User: What is the target?

Advisor: It is a DNA-binding domain protein, or possibly one domain of it, from an unclassified member of the Caudoviricetes, the tailed phages.

User: The binder is a nanobody, and both chains are numbered sequentially, with no antibody numbering scheme.

Target: MFFIIHGAIVYLIETKRDLEMNIGKSISVACAMRTKTRGELAECLGVNKQTVSNWSQGHTSPKPFQMELIAAFFGMKTSEFIALGEDE

Starting binder: QVQLVETGGGSVQAGDSLTLSCAASERISGFDLLGWYRQVPGKEREPVAALLKEEGSSNYADSVEGRFTISRDNAKNTMYLRMSSLKPEDTAVYYCAALEGSSSSRSSFYWGQGTQVTVSS

Here is the predicted structure of the unmutated complex.
Amino acid sequence: MFFIIHGAIVYLIETKRDLEMNIGKSISVACAMRTKTRGELAECLGVNKQTVSNWSQGHTSPKPFQMELIAAFFGMKTSEFIALGEDE
Amino acid sequence: QVQLVETGGGSVQAGDSLTLSCAASERISGFDLLGWYRQVPGKEREPVAALLKEEGSSNYADSVEGRFTISRDNAKNTMYLRMSSLKPEDTAVYYCAALEGSSSSRSSFYWGQGTQVTVSS
Repeated sequence: MFFIIHGAIVYLIETKRDLEMNIGKSISVACAMRTKTRGELAECLGVNKQTVSNWSQGHTSPKPFQMELIAAFFGMKTSEFIALGEDE
Repeated sequence: QVQLVETGGGSVQAGDSLTLSCAASERISGFDLLGWYRQVPGKEREPVAALLKEEGSSNYADSVEGRFTISRDNAKNTMYLRMSSLKPEDTAVYYCAALEGSSSSRSSFYWGQGTQVTVSS
């Protein structure tokens, strides 16, 4: 009899949500550090404000290429930008 | 103000190559991001290719990887997009863009006026 492991699926779902919330925090912190608005970020990336709002709220996450553009907008390396959301 | 002027757009057949140029009014070596974006009517402008100063690298959208190459000539204050193996879905207005960045103070994002690329099957 094979056991169905629900815990691994829940763990993967929770890990993805944590990453999305961390990136949302990175955007919020970087906006404050650099005195930039989410609207200015949206203009730079060629996306609408709702897309940036969704990222900031942790509903969705930028694609890797977009992550690099976001970091460049804030004048950071991508690793530095990601780390902003990991700090407490 | 930085001015960006695209040239090199036009109509070509699927499978052809085309090179876009973007001349800048200031030195491009100082920009944190130099890039190409494209827009199809009714859709948002999307990034295609970028040169990133801090990363020291070139990056591409998945849809163009292996077919497009971004480059620059700092002496001419010009960046390029070499497009090969063009497909009808590459039809769009292409914009060059530059992010003049101070990492700590002000950053300004500049757009060119766009150049049409049309790829017929």

Where is the site?

Advisor: It is mostly helical. The target offers nonpolar Cys44, Leu45, Phe65, Leu69, Ala72, Phe73 and Phe74, along with Arg34, Glu40, Glu43, Glu68 and Thr78. Its loops add Lys36, Gly46, Gly75, Met76 and Lys77. All the structures and binding outcomes here are computed, not measured. Each mutant is compared with the template, the best design up to that point.

User: Binder Ser107, in CDR3, hydrogen-bonds to target Lys36. Is S107F a neutral change as far as binding goes?

Advisor: Yes, it is predicted to be neutral, so the template stays. Phe107 gives up the bonding to Lys36 and rests against target Phe73, perhaps an even trade.

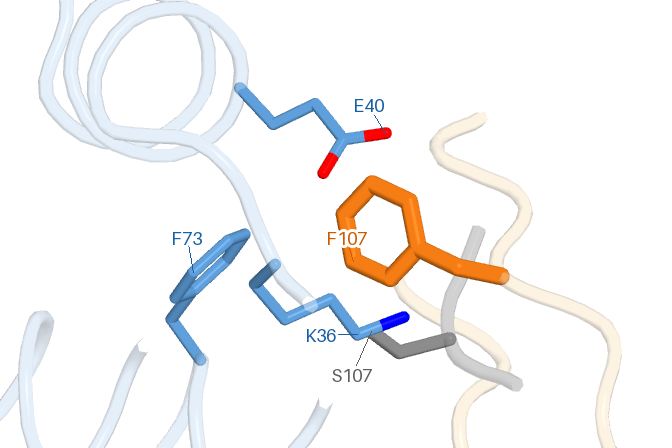
S107F near target Lys36, Glu40 and Phe73, with the old side chain gray, the new one orange and the target's residues blue. Here and below, any dashes link polar atoms that lie close in one sampled model; the text goes by what most predictions agree on, which may be fewer bonds.

User: In CDR2, binder Glu55 hydrogen-bonds to target Thr78, including its backbone. What does E55H do to binding?

Advisor: Nothing notable in the prediction, and it is not kept. The mutant's pose is uncertain, so I can't say whether histidine replaces those bonds.

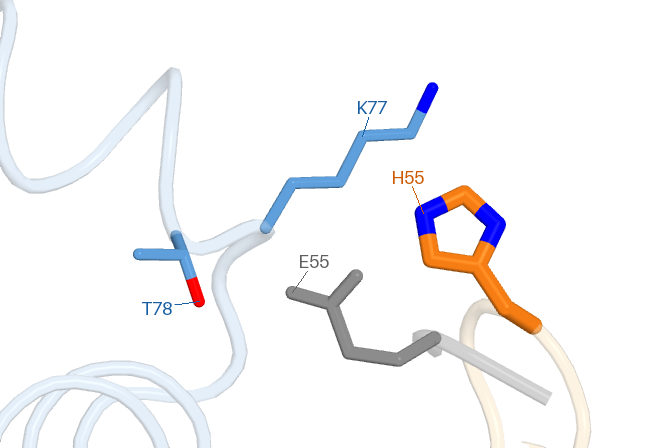
E55H beside target Lys77 and Thr78.

User: Binder Ser103, in CDR3, only grazes target Arg34. Can you tell me whether S103I improves or worsens binding?

Advisor: Neither; it looks neutral in the model, and the template stands. No reliable pose emerges, though the serine has little contact to lose.

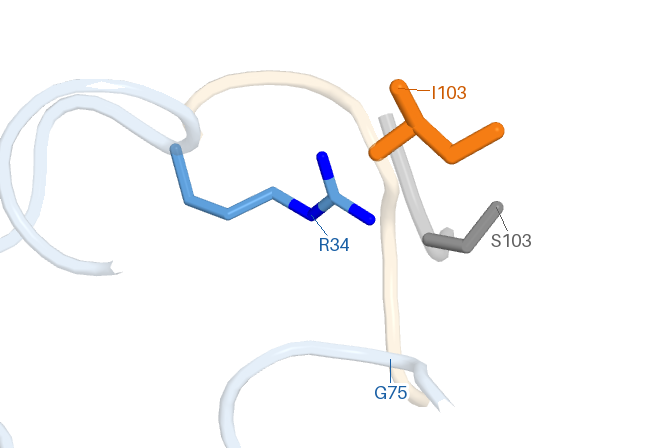
S103I with target Arg34 and Gly75.

User: Binder Leu33, in CDR1, sits against target Leu69 and Ala72, while Glu55 bonds to target Thr78. Is L33Y+E55Q a neutral change?

Advisor: No, it's predicted to be detrimental and is dropped. The binder has no trustworthy placement. Tyrosine may be too bulky for that patch, but the effect can't be separated from that of removing Glu55's charge.

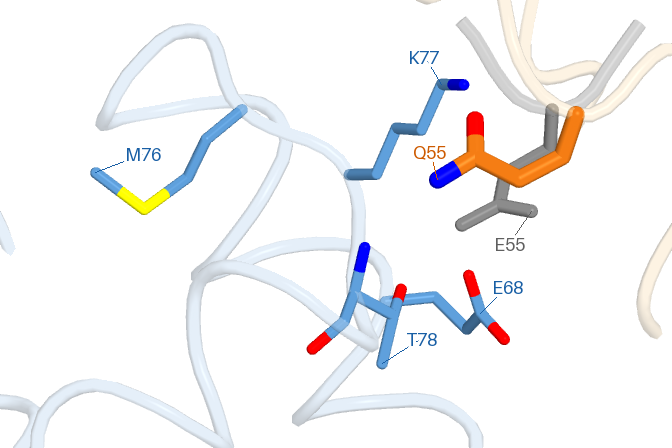
E55Q with target Glu68, Met76, Lys77 and Thr78.

User: In the binder's CDR3, Leu99 lies against target Phe73, and Ser103 brushes target Arg34. What does L99R+S103N do?

Advisor: It weakens predicted binding, so the template is unchanged. The pose is again uncertain. Putting a charge against a nonpolar ring is a plausible cost, although Asn103 may contribute.

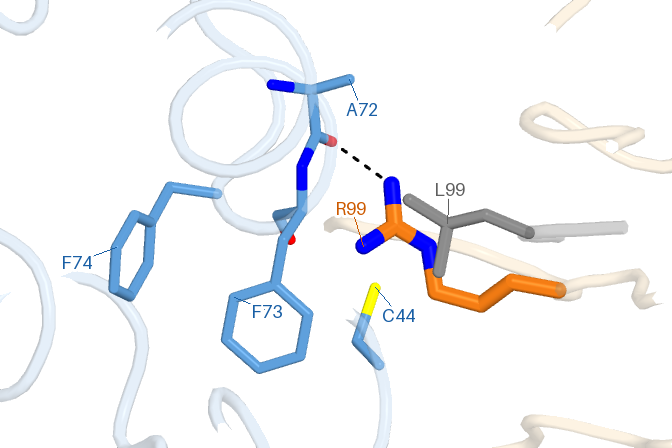
L99R with target Cys44, Ala72, Phe73 and Phe74.

User: Binder Glu54, in CDR2, hardly reaches target Met76 and Lys77, and Phe109, in CDR3, leans on target Cys44. Does E54L+F109M improve or worsen binding?

Advisor: It improves computed binding greatly and becomes the template. Leu54 settles against target Gly75 and Met76, and Met109 keeps the Cys44 contact. Binder Glu55 now also meets target Lys77, while binder Ser102 touches target Arg34 and hydrogen-bonds to the backbone of target Phe74. Leucine may suit that loop better than a carboxylate, and flexible methionine may fit more easily than a ring, but neither can be credited alone.

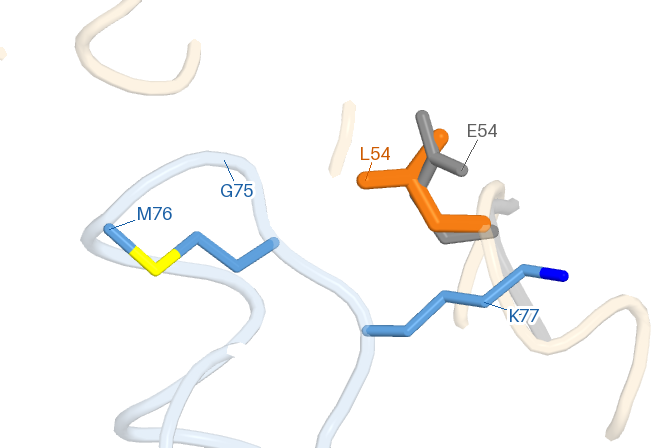
E54L beside target Gly75, Met76 and Lys77.

User: In CDR3, binder Gly101 skims target Ala72 and Phe73. Binder Ser102 contacts target Arg34, Lys36 and Phe74, and hydrogen-bonds to the backbone of Phe73 and Phe74. Is G101P+S102T neutral?

Advisor: Yes, neutral by prediction, and not carried forward. Pro101 makes no consistent contact, and Thr102 retains only the packing on Phe74. The contacts don't explain why these losses cost so little.

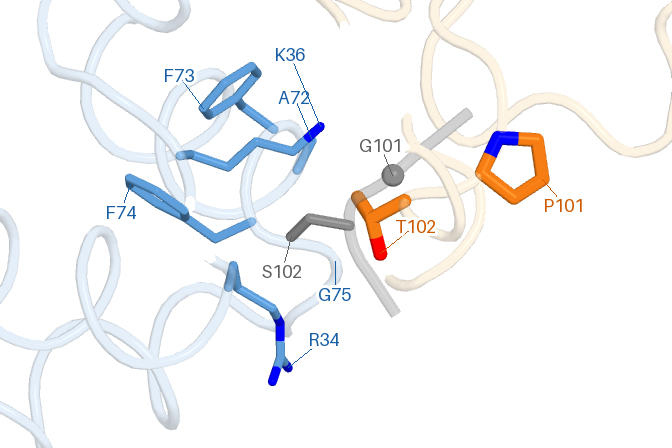
G101P+S102T with target Arg34, Lys36, Ala72, Phe73, Phe74 and Gly75.

User: Binder Leu33 touches target Leu69 and Ala72. Binder Asn59, in CDR2, lies against target Phe65 and Glu68 and hydrogen-bonds to the latter. What does L33I+N59F do to binding?

Advisor: It is expected to weaken it and is set aside. Both new side chains keep the same neighbors, but Phe59 cannot make the hydrogen bond, and binder Glu55 ends up near the like charge of target Glu68. Either could hurt, as could isoleucine's different shape.

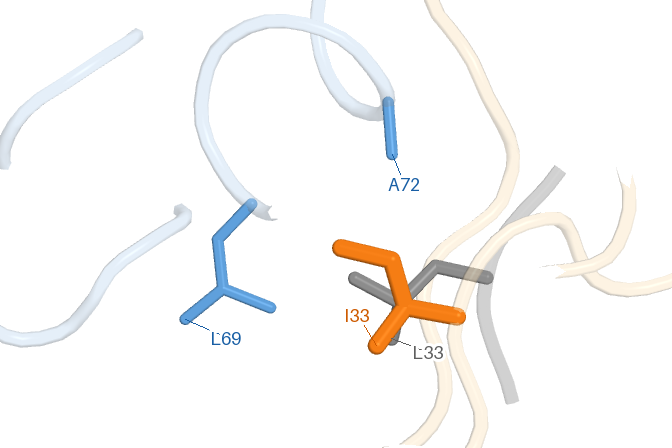
L33I against target Leu69 and Ala72.

User: Take Leu33 again, on target Leu69 and Ala72, with binder Ser105 of CDR3, which just reaches target Lys36. Can you tell me whether L33F+S105T improves or worsens binding?

Advisor: It worsens predicted binding severely, so the template stays. There is no dependable pose to inspect. I suspect the ring at 33, since tyrosine there also accompanies a loss, but neither aromatic is tested alone.

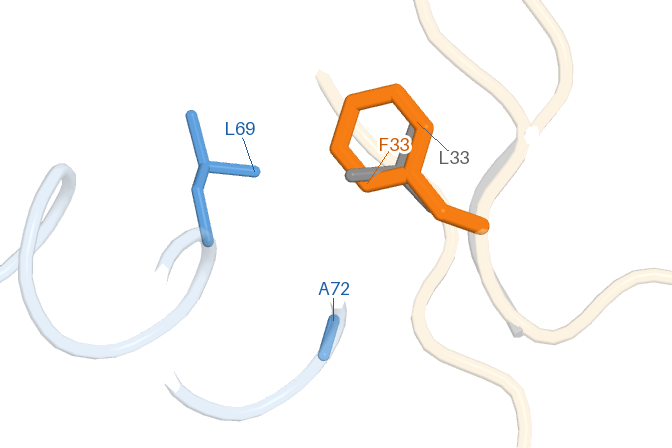
L33F with target Leu69 and Ala72.

User: Binder Asn59 contacts target Phe65 and Glu68 and hydrogen-bonds to Glu68. Is N59S a neutral change?

Advisor: No, the model finds it beneficial, and this mutant is the new template. Ser59 keeps the Phe65 contact and the hydrogen bond but no longer presses against Glu68. A smaller polar group probably supplies the bond with less crowding.

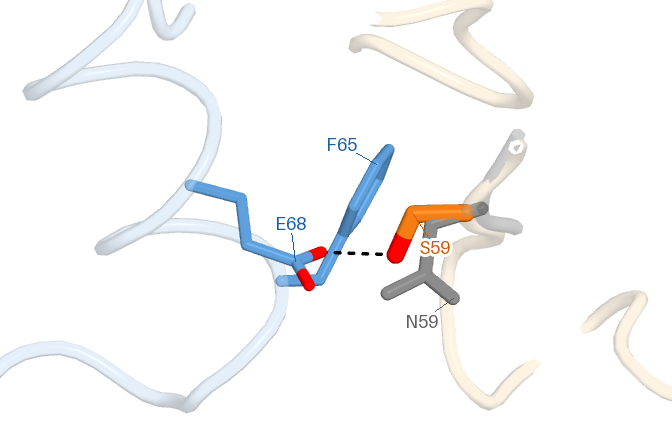
N59S beside target Phe65 and Glu68.

User: Binder Leu54 rests on target Gly75 and Met76, and Ser59 touches target Phe65 and bonds to Glu68. What does L54A+S59N do?

Advisor: It weakens binding in the prediction and is not kept. Ala54 scarcely reaches target Met76 and Lys77, and Asn59 presses on Glu68 again. Undoing the serine's gain could account for the loss, so the cost of alanine is unclear.

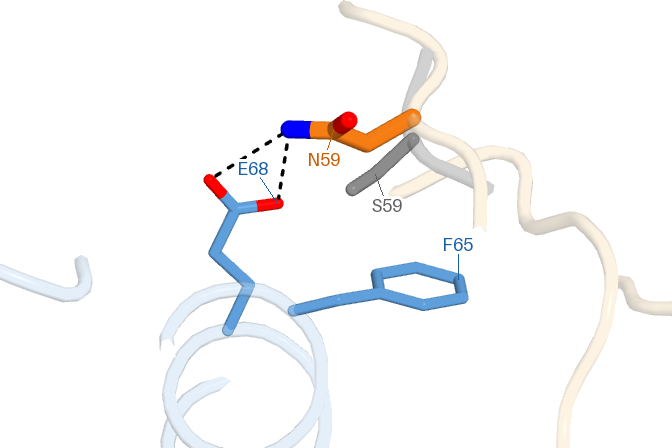
S59N beside target Phe65 and Glu68.

User: Binder Ser105 has only a glancing contact with target Lys36. Does S105L improve or worsen binding?

Advisor: Neither, according to the model, so serine stays. Leu105 makes the same faint contact, suggesting that this position lies at the fringe of the interface.

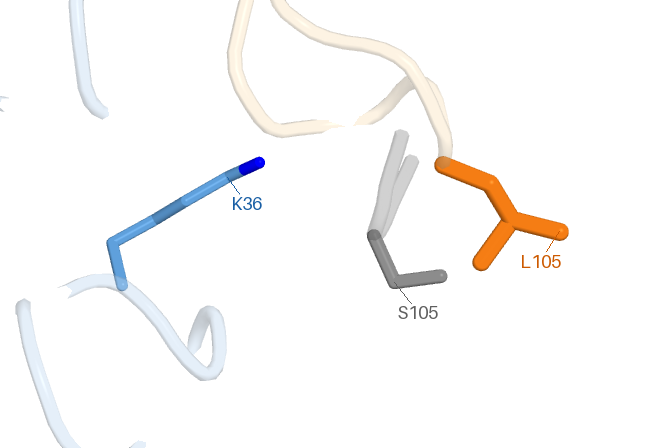
S105L near target Lys36.

User: Is S105Y, at that same serine by target Lys36, neutral for binding?

Advisor: Yes, it is computed to be neutral, and the template holds. Tyrosine offers a ring and a hydroxyl, yet it too only brushes Lys36.

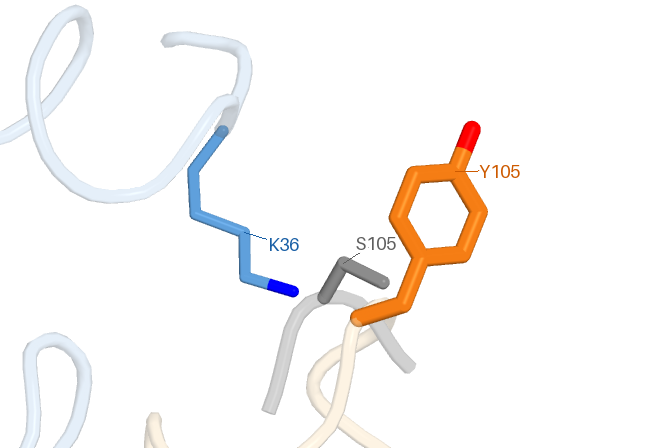
S105Y near target Lys36.

User: Binder Leu52, in CDR2, lies against target Glu68. What does L52F do to binding?

Advisor: Predicted binding holds steady, and leucine is retained. Phe52 spreads across target Phe65, Glu68, Leu69 and Ala72. There seems to be room for a ring, but touching more residues brings no clear gain.

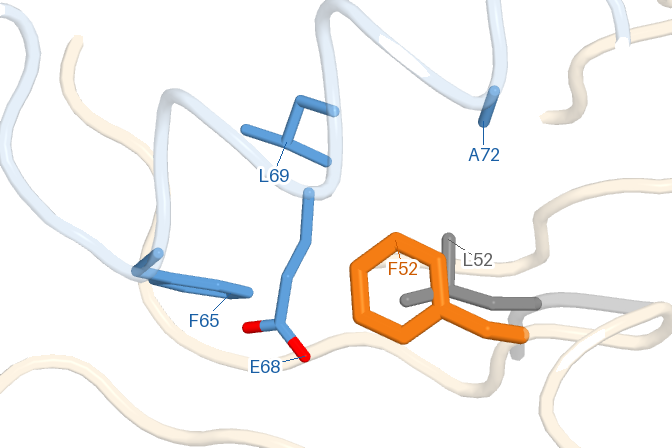
L52F with target Phe65, Glu68, Leu69 and Ala72.

User: With binder Leu54 on target Gly75 and Met76, and Ser59 on target Phe65 and bonded to Glu68, can you tell me whether L54I+S59N improves or worsens binding?

Advisor: It worsens it in the model and is dropped. Ile54 keeps both contacts and adds target Lys77, while Asn59 again lies against Glu68. Asparagine is the likelier cause, given that it trails serine in the direct comparison.

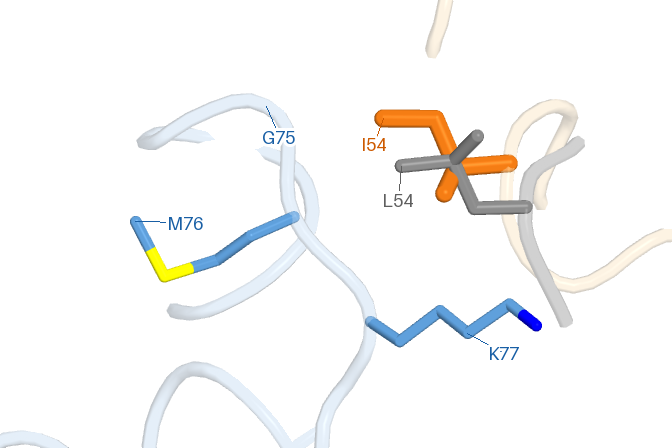
L54I with target Gly75, Met76 and Lys77.

User: Back at binder Ser105, which grazes target Lys36, is S105F a neutral change?

Advisor: Yes, neutral in the prediction, leaving the template as it is. Phe105 finds no lasting contact with the target. This position's tolerance of large side chains also points toward Phe33 as the cause of the predicted loss with L33F+S105T.

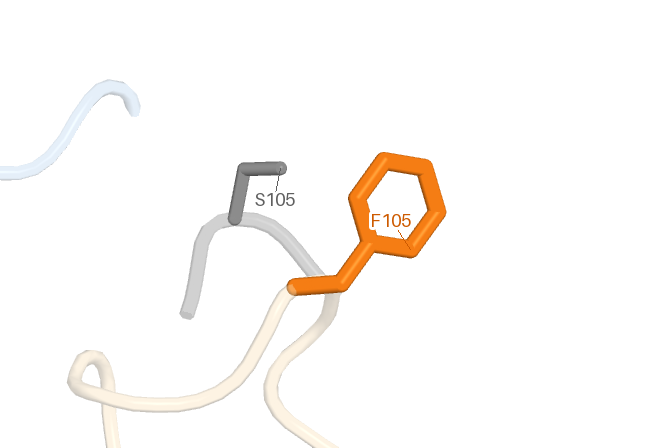
S105F, with the old binder laid onto the new pose and no target residue close enough to be drawn.

User: Binder Leu54 covers target Gly75 and Met76. What does L54F do?

Advisor: Nothing notable is predicted, and it is not adopted. Phe54 keeps those contacts and extends to target Lys77, so this loop apparently accepts a larger nonpolar group without rewarding it.

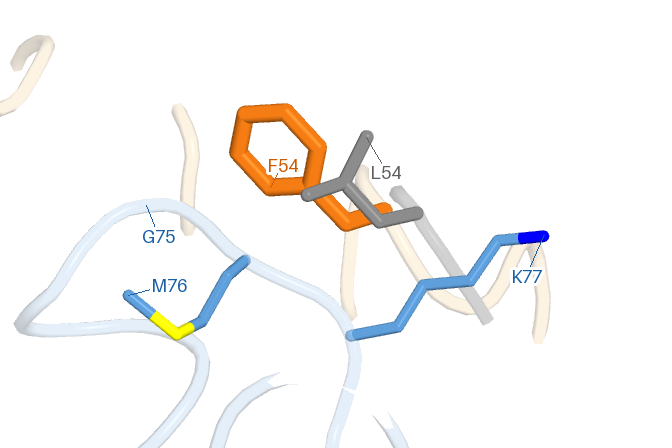
L54F with target Gly75, Met76 and Lys77.

User: From that same leucine on target Gly75 and Met76, does L54I alone improve or worsen binding?

Advisor: Neither; it looks neutral in the model, so Leu54 stays. Ile54 touches target Gly75, Met76 and Lys77. This supports attributing the predicted loss with L54I+S59N to the asparagine.

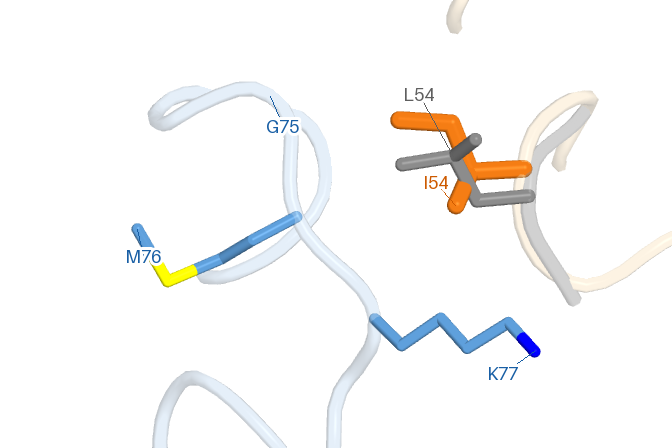
L54I alone, with target Gly75, Met76 and Lys77.

User: In the template, binder Leu99 sits against target Ala72 and Phe73. Is L99I a neutral change?

Advisor: No, it's predicted to be highly beneficial and becomes the template. Ile99 stays on Phe73 but trades Ala72 for target Cys44. Elsewhere, binder Asp32 gains contact with target Gly75, binder Tyr37 packs against target Cys44, and binder Arg45 forms a salt bridge with target Glu43. Branching closer to the backbone may let the whole binder seat better.

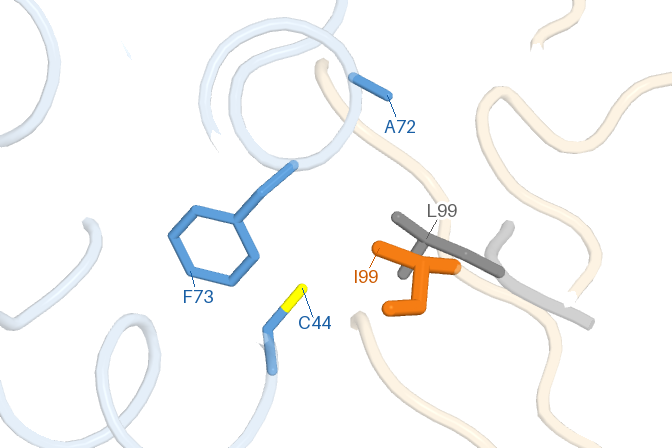
L99I with target Cys44, Ala72 and Phe73.

User: Which design is best overall?

Advisor: The one carrying E54L+N59S+L99I+F109M. Its predicted binding is far better than the starting binder's, and its interface is modelled with confidence.

Final binder: QVQLVETGGGSVQAGDSLTLSCAASERISGFDLLGWYRQVPGKEREPVAALLKLEGSSSYADSVEGRFTISRDNAKNTMYLRMSSLKPEDTAVYYCAAIEGSSSSRSSMYWGQGTQVTVSS

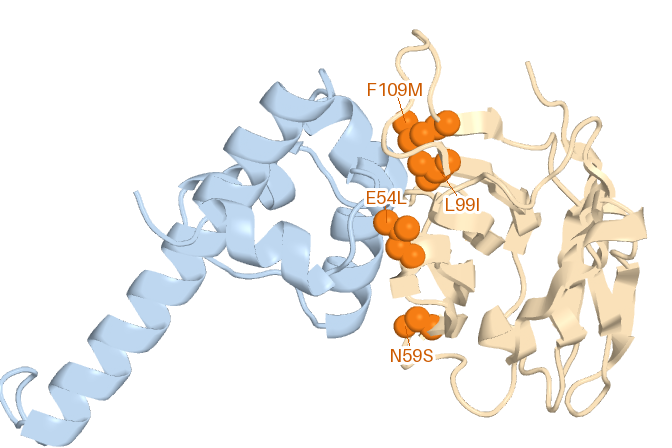
The whole final complex, with the target pale blue, the binder pale orange and the side chains that differ from the start as orange spheres.

User: What does this target want from a binder?

Advisor: The predictions favor well-fitted nonpolar side chains over its helices. Binder Ile99 and Met109 cover target Cys44 and Phe73, and binder Leu33 covers target Leu69 and Ala72. The framework contributes too, with Tyr37 on target Cys44, and Pro47 and Ala61 on target Phe65. Against target Met76, binder position 54 does about equally well with leucine, isoleucine or phenylalanine.

Polar contacts complete the modelled interface. Binder position 59 favors a small hydrogen-bonding side chain, serine, facing target Glu68. Binder Glu55 bonds to target Thr78, though histidine is tolerated there. Binder Arg45 and Trp111 engage target Glu43, while binder Ser108 and the backbone of Glu100 bond to target Lys36.

The predictions argue against asparagine in place of binder Ser59. Less firmly, because these come only in pairs, they disfavor rings at 33 or 59 and arginine at 99. Extra bulk at binder positions 52, 103, 105 or 107 brings no predicted benefit.